Shaping a nanobody against glycerol dehydratase

How can a binder grip a surface that mixes oily side chains, charged groups and exposed backbone? Covering nonpolar atoms is generally favorable, but a polar group that loses its water needs another partner. This is the problem posed by a patch of strands and loops on glycerol dehydratase from Vagococcus carniphilus.

The target sequence: MRVMVDLFVKPVIMFSYTKEVNQEIIQPILNGLEEEGIPFLLEEKEIMNINAEAYVGAVASSLQVGICCDEEMIVIHHKNLKEDEPYMMLTRYQTRPKEQLKNFGANAARLVKGIPFKVIE

The starting nanobody: QVQLQESGGGLVQPGGSLRLSCAASGSTFRIRAMGWYRQAPGKQREPVAISNRGLPDYYAEPVKGRFTISRDNAQNKVYLQMNSLKPEDTAVYYCWLYLASDSSTSWGQGTQVTVSS

The predicted pose of the binder on its target:
């Protein structure tokens, strides 16, 4: 007897990352998401194009927002944007102040809520 | 790098209208968002309306239905049509933008809007 896989998916922001990412560095970003009260799903993937992967996550998410990062860059994307024009990106993010990273994560949640994003800097 | 030039502020009676304009010049590649913040005396600067390319516009609750943001992406300009103005709208209005290309922001110097009889 085969058991059908449950297709019911929780509404979450899809957050993909490469294996080289230092997870201690992304914790402030996750704290920003949690502070805004929007759930997310972390997934390690082999990623060739960060913009494309964030976009794929946005399309797959019922919240229409995807996040993707590698060692050098983090991207927030939205289903309704062009694949190569993400919502926000942050280069060299692993060297930035933790407060900037927290605000960046909060901005993904604020995109879901449709409220103004926090200024980075 | 990016310069913002605002215009259109002034003194108006309650119920009146004003149209604010802002032009961005300089290194304006990939402007993600443009919009308006305001700051009343003794209060913190707050967002008013933001045009976010490819996404719905944002309006603060006190201005919904009265203010309309519009954007000319070809000329890198943003406008705020303010109708049915109230004394509570009195503030310095700041043009603002966000560049996706380098994750930077810029502010204008502000334009005073005064709503008084």
């Amino acid at each position: 007897m085969r058991v059908m896989v449950d297709l019911f998916v929780k509404p979450v922001i899809m957050f993909s990352y490469t294996k080289e990412v230092n997870q201690e560095i992304i914790q402030p970003i996750l704290n920003g998401l949690e502070e805004e009260g929007i759930p997310f799903l972390l997934e390690e993937k082999e990623i060739m194009n960060i913009n494309a992967e964030a976009y794929v996550g946005a399309v797959a998410s019922s919240l229409q927002v995807g996040i993707c990062c590698d060692e050098e860059m983090i991207v927030i994307h939205h289903k309704n944007l062009k694949e190569d024009e993400p919502y926000m990106m942050l280069t060299r993010y692993q060297t930035r102040p933790k407060e900037q990273l927290k605000n960046f994560g909060a901005n993904a949640a604020r995109l879901v809520k449709g409220i103004p994003f926090k200024v980075i800097e | 790098q990016v310069q913002l030039q605002e215009s259109g502020g002034g003194l108006v009676q309650p119920g009146g209208s004003l149209r604010l304009s802002c032009a961005a010049s300089g290194s304006t590649f990939r402007i993600r968002a443009m919009g308006w913040y305001r700051q009343a005396p003794g209060k913190q600067r707050e967002p008013v309306a933001i045009s976010n390319r490819g996404l719905p516009d944002y309006y603060a609750e006190p201005v919904k239905g009265r203010f309309t943001i519009s954007r000319d992406n070809a000329q890198n300009k943003v406008y705020l049509q303010m109708n049915s103005l109230k004394p509570e709208d009195t503030a310095v209005y700041y043009c603002w933008l966000y560049l996706a290309s380098d994750s930077s922001t810029s502010w204008g110097q502000g334009t005073q809007v005064t709503v008084s009889s």

Residues are numbered sequentially along each chain, without an antibody numbering scheme. Every structure, and every gain, loss or tie, comes from computation rather than measurement. Each round makes one change to the current lead, initially the starting nanobody, and is judged against it.

What does R53K do in CDR2, where Arg53 only grazes the target's Leu81 and Glu85? The variant is a poorer predicted binder, with no reliable pose. Lysine keeps the charge, so arginine's reach or shape may matter, though such faint contacts explain little.

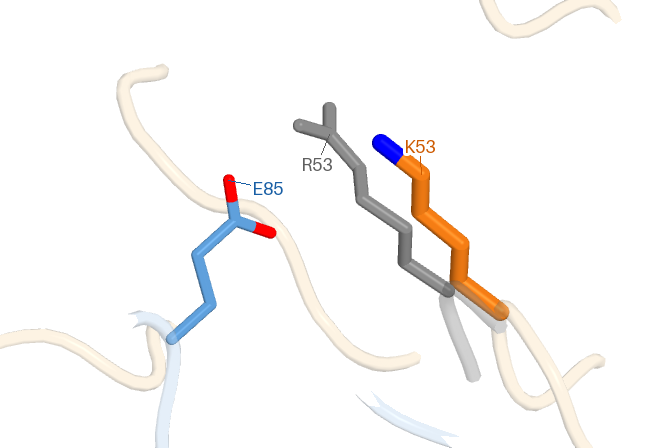
R53K beside the target's Glu85, with the old side chain gray, the new one orange and target residues blue. In every panel, a dashed line is a polar contact in that particular model; only those that persist from model to model count as bonds in the text.

Ser103 in CDR3 hydrogen-bonds to the backbone of the target's Met89 and rests against its Leu90. How does S103A fare? It is expected to be a weaker binder, and its placement is uncertain. Losing the hydroxyl probably removes a link to the target strand.

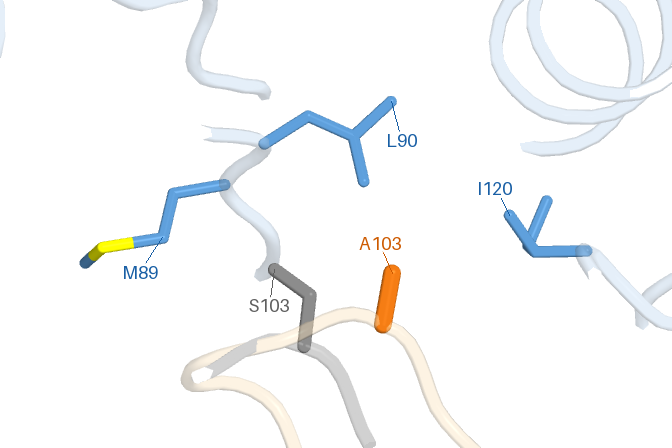
S103A with the target's Met89, Leu90 and Ile120.

What happens with Y58R in CDR2, where Tyr58 lies against the target's Ile115 and Pro116? The change is predicted to be very damaging, and no dependable pose emerges. A flexible, charged chain is probably a poor substitute for a ring on this nonpolar patch.

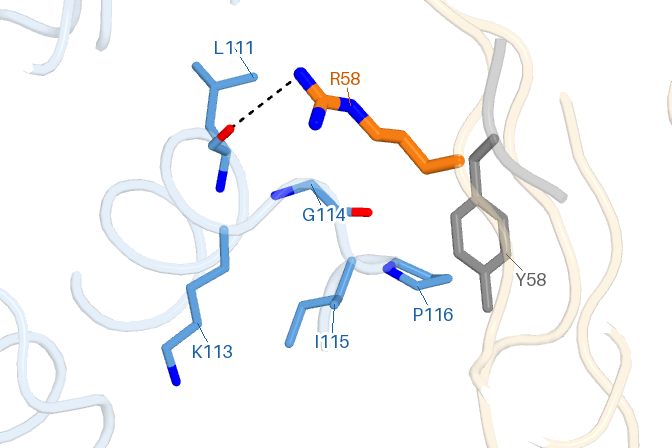
Y58R near the target's Gly114, Ile115 and Pro116.

In CDR1, Arg32 hydrogen-bonds to the target backbone at Glu85, Pro86 and Tyr87 and leans on that tyrosine. What comes of R32Y? The result is a much poorer predicted binder that cannot be placed with confidence. Tyrosine likely cannot match arginine's ability to donate to several carbonyls.

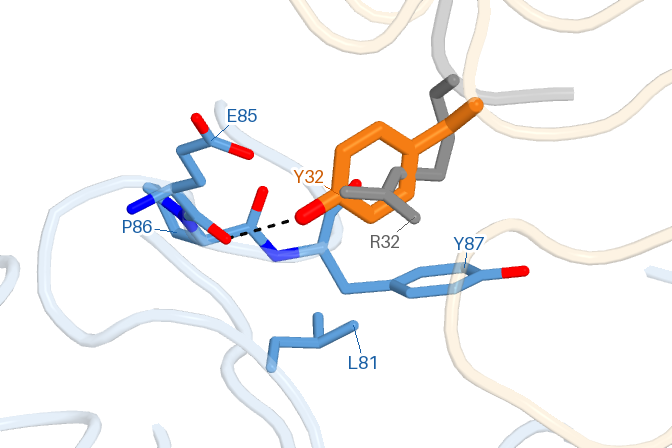
R32Y with the target's Glu85, Pro86 and Tyr87.

What is the effect of Y98F in CDR3, where Tyr98 contacts the target's Met88 and Phe117? This design is expected to be a much stronger binder and becomes the current lead. Phe98 keeps both contacts, suggesting that the hydroxyl was a burden in these oily surroundings. Elsewhere, the binder's Ile50 reaches the target's Pro116, and its Asn52 and Ala100 gain hydrogen bonds to the target's Tyr87 and Met89, respectively. Its Leu55 leaves the target's Leu81, and its Trp96 leaves the target's Phe117.

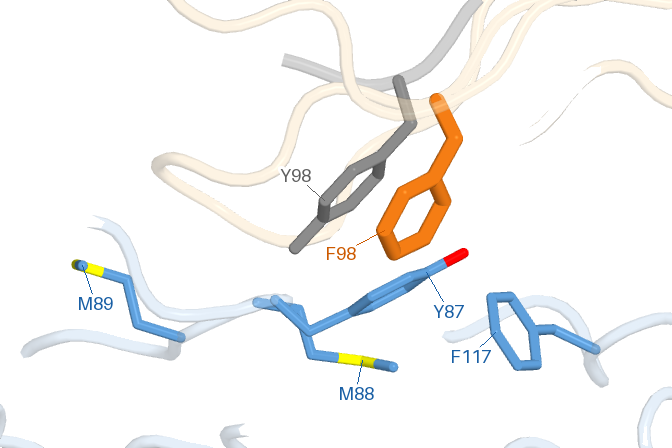
Y98F with the target's Met88 and Phe117.

Ala100 in CDR3 now shares a backbone hydrogen bond with the target's Met89. How does A100E compare? It is predicted to be highly damaging. The bond survives, so the side chain is the likely problem, perhaps through its bulk or a charge near the target's Glu85.

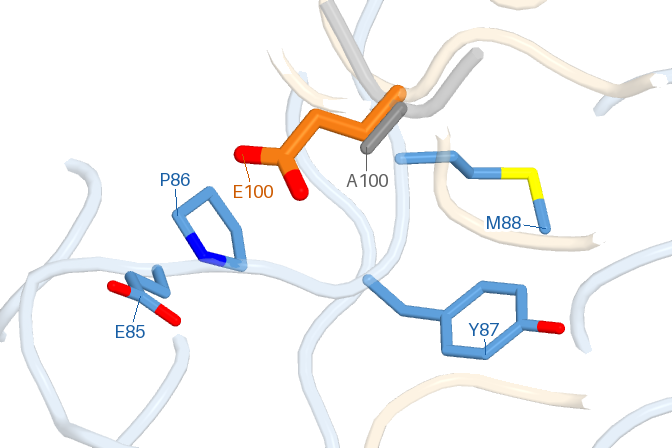
A100E near the target's Glu85, Pro86, Tyr87 and Met88.

What does Y58I make of the tyrosine's contacts with the target's Ile115 and Pro116? The variant is expected to be a far weaker binder. Isoleucine touches both and adds the target's Gly114, so the contacts alone do not explain the loss. A broad, flat face may matter as well as oiliness.

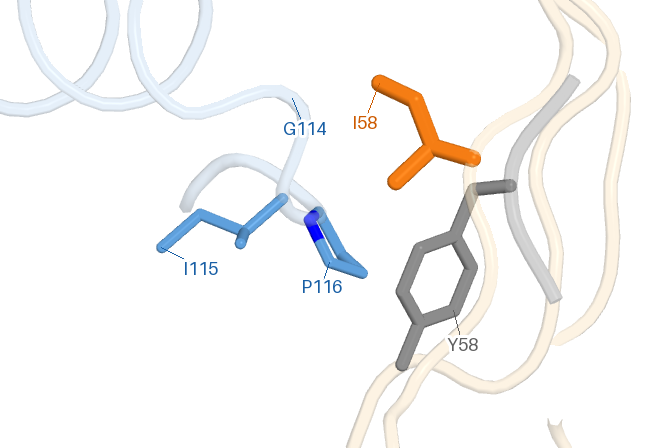
Y58I against the target's Gly114, Ile115 and Pro116.

And Y58N, replacing the same ring on the target's Ile115 and Pro116? This gives a much poorer predicted binder with an unresolved pose. A short, polar amide presumably covers too little of the patch.

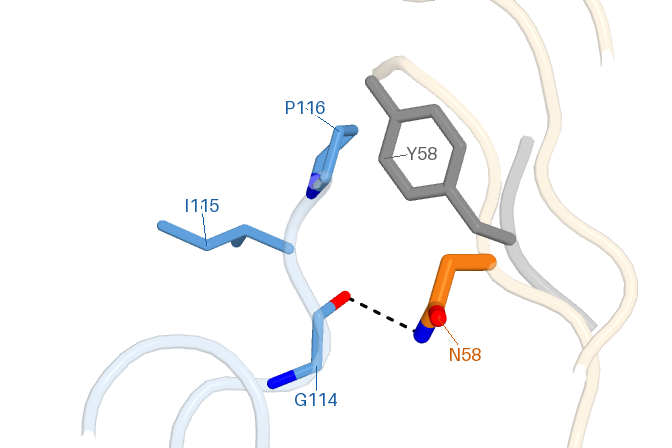
Y58N near the target's Gly114, Ile115 and Pro116.

Ser103 bonds to the target's Met89 through both backbone and side chain, and still touches its Leu90. What follows from S103T? The change is predicted to be severely damaging. Threonine loses those bonds and instead contacts the target's Met88, Phe104 and Ile120. Its extra methyl may shift the loop, so a hydroxyl alone seems insufficient.

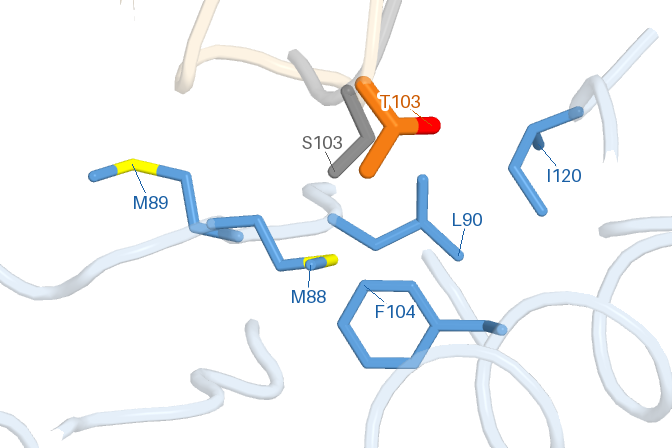
S103T among the target's Met88, Met89, Leu90, Phe104 and Ile120.

How does F98H behave where Phe98 meets the target's Met88 and Phe117? It is expected to be a much weaker binder. Histidine retains only the methionine contact, and the binder's Ser103 slips off the target's Leu90. A smaller, polar ring apparently suits this spot poorly.

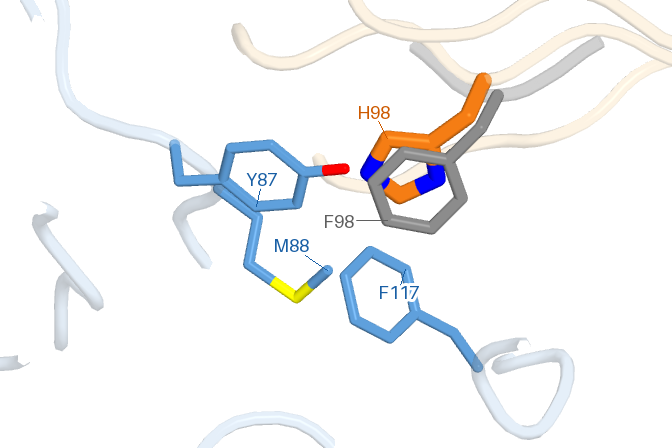
F98H with the target's Met88 and Phe117.

Arg32 currently touches the target's Leu81 and Tyr87 and bonds to its backbone at Pro86 and Tyr87. Where does R32W lead? It yields a far poorer predicted binder, without a trustworthy pose. As with tyrosine, aromatic bulk seems unable to replace arginine's hydrogen bonding.

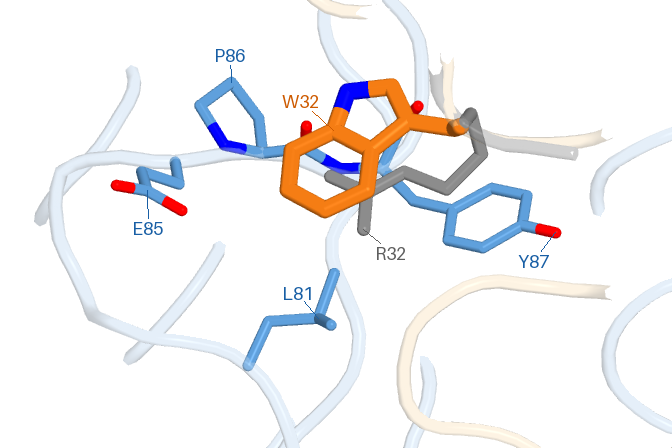
R32W near the target's Leu81, Pro86 and Tyr87.

What about S101G in CDR3, where Ser101 just brushes the target's Met89? The change is predicted to be very damaging. Glycine makes the same faint contact, while the binder's Ser103 loses the target's Leu90 and a few contacts form elsewhere. These shifts offer no clear explanation, though glycine may make the loop too flexible.

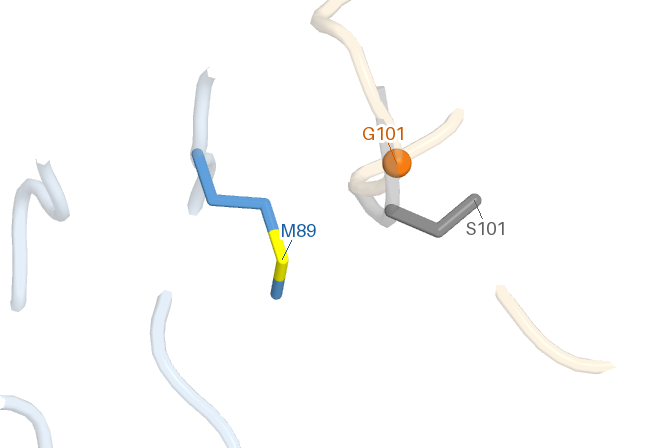
S101G beside the target's Met89.

Thr105 in CDR3 has only marginal contact with the target's Glu121. How does T105K turn out? It is expected to be a far weaker binder, and its pose is doubtful. Despite the nearby acid, lysine may be ill suited to the neighboring target residues Phe117, Lys118 and Val119.

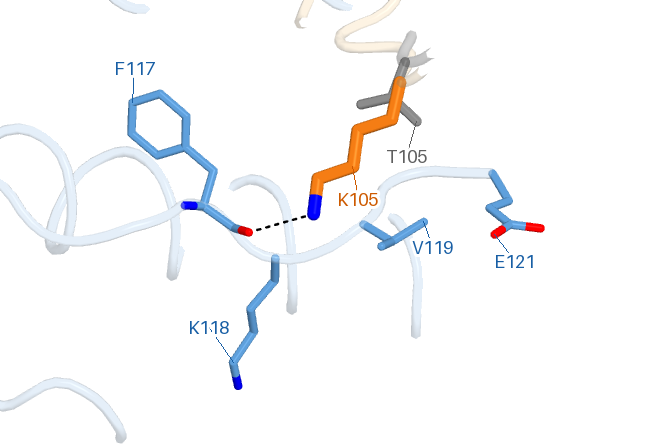
T105K near the target's Phe117, Lys118, Val119 and Glu121.

What happens when Y58H replaces the tyrosine resting on the target's Ile115 and Pro116? The design is a much poorer predicted binder, with no convincing placement. Histidine is aromatic, but probably too small and polar here.

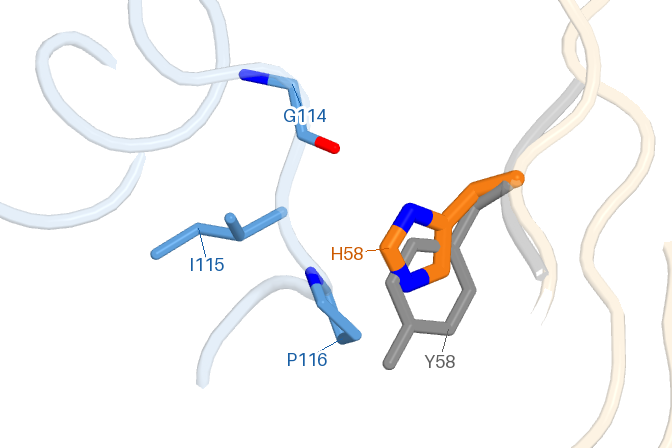
Y58H near the target's Gly114, Ile115 and Pro116.

What does T105F do in place of the threonine that skims the target's Glu121? It is predicted to be advantageous and joins Y98F in the current lead. Phe105 settles on the target's Phe117 and Val119, likely covering nonpolar surface that threonine left open. The binder's Phe98 also reaches the target's Tyr87, although its Ser103 loses the backbone-to-backbone bond with the target's Met89 and contact with its Leu90.

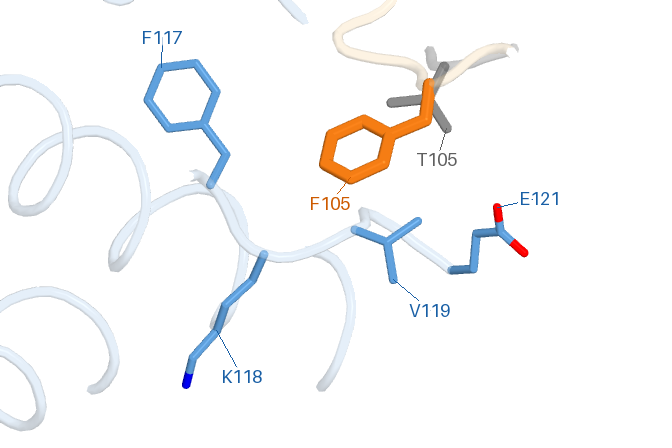
T105F with the target's Phe117 and Val119.

How does A100I fare, given alanine's backbone bond to the target's Met89? It is expected to be a much weaker binder. Isoleucine keeps the bond and contacts the target's Glu85, Pro86 and Met89, but the binder's Asn52 and Phe98 both lose the target's Tyr87. Together with the glutamate result, this suggests that larger side chains disturb the fit.

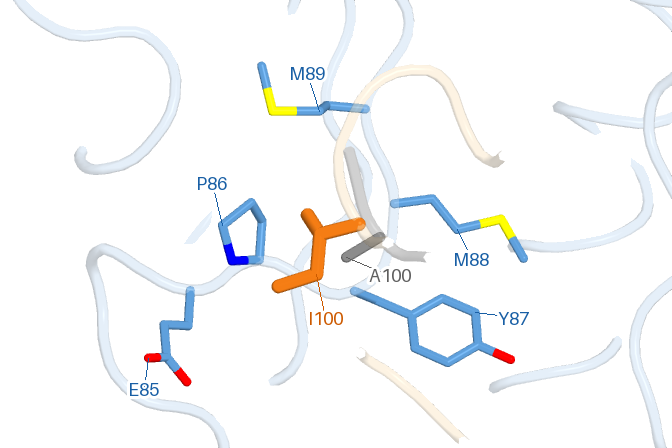
A100I with the target's Glu85, Pro86 and Met89.

Phe98 now touches the target's Tyr87, Met88 and Phe117. What is the result of F98K? It is predicted to be highly damaging, leaving the pose uncertain. Burying a charge among these side chains is probably costly.

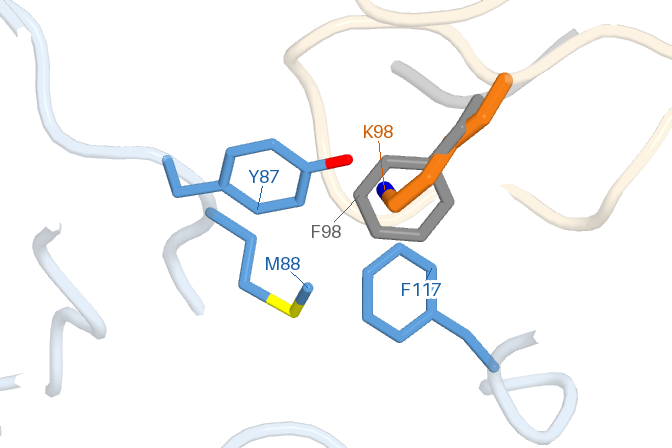
F98K near the target's Tyr87, Met88 and Phe117.

In CDR2, Asn52 hydrogen-bonds to the target's Tyr87. What does N52F bring? The variant is a better predicted binder and becomes the current lead. Phe52 lies against the target's Gly114, Ile115 and Phe117. The binder's Arg32 and Arg53 now use their backbones to bond to the target's Tyr87, while its Phe98 loses that contact. The new packing and replacement bonds plausibly outweigh the losses.

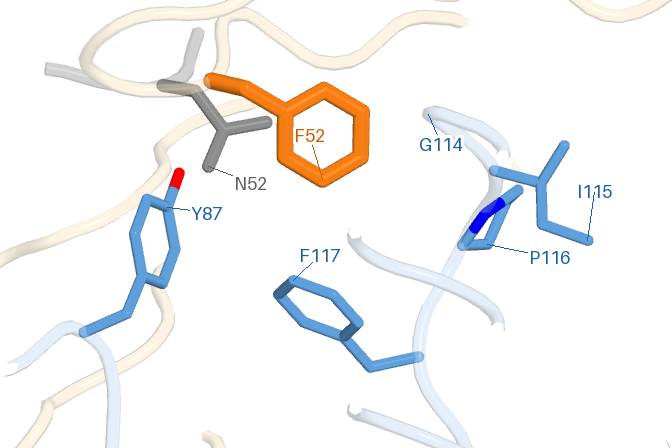
N52F with the target's Tyr87, Gly114, Ile115 and Phe117.

What does Y58W do, now that Tyr58 touches only the target's Pro116? It is predicted to be tolerated, with about the same outcome, so the current lead keeps tyrosine. Tryptophan contacts the target's Ile115 as well as its Pro116. Either large aromatic ring appears to cover the patch adequately.

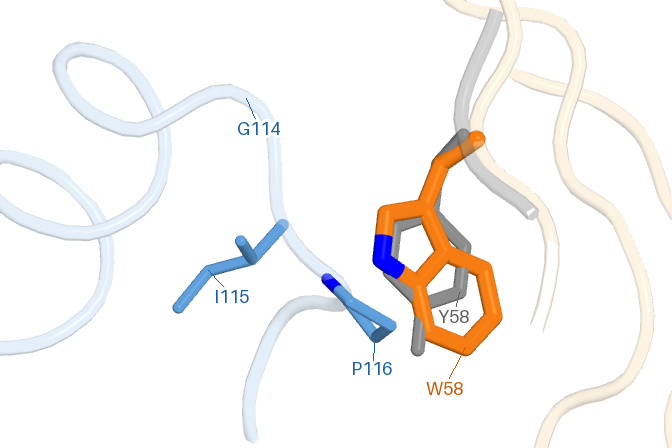
Y58W against the target's Ile115 and Pro116.

The best design overall combines Y98F, T105F and N52F. It is expected to be a much stronger binder than the starting nanobody, and its interface is modelled with confidence.

Its sequence: QVQLQESGGGLVQPGGSLRLSCAASGSTFRIRAMGWYRQAPGKQREPVAISFRGLPDYYAEPVKGRFTISRDNAQNKVYLQMNSLKPEDTAVYYCWLFLASDSSFSWGQGTQVTVSS

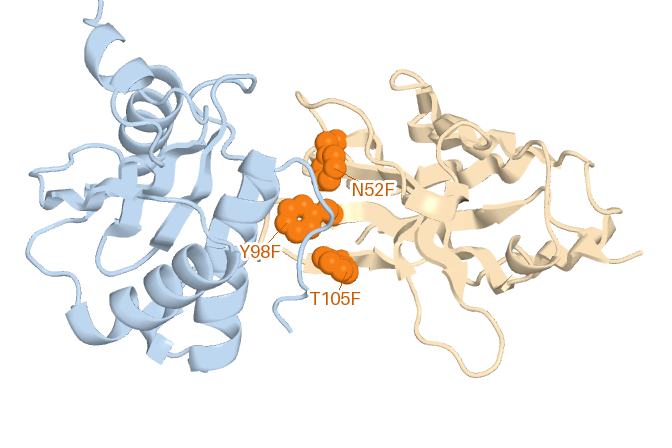
The final complex, with the target pale blue, the binder pale orange and side chains that differ from the start as orange spheres.

What does this target want from a binder? The predictions favor nonpolar rings around the target's Phe117, supplied by phenylalanines at binder positions 52, 98 and 105. They also favor a large aromatic, tyrosine or tryptophan, at binder position 58 over the target's Pro116.

Along the target stretch from Glu85 to Met89, the predictions favor well-placed hydrogen bonds. The binder's Arg32 engages the target backbone, and its Arg53 forms a salt bridge with the target's Glu85 in the final model. The binder's Ala100, Asp102 and Ser103 pair with the backbone of the target's Met89, with a small side chain preferred at 100 and serine at both 101 and 103. The predictions argue against charge at binder positions 58, 98 and 105, smaller side chains at 58, polar rings at 98, aromatics at 32 and bulk at 100. Even conservative swaps, such as lysine at 53 or threonine at 103, are predicted to weaken binding.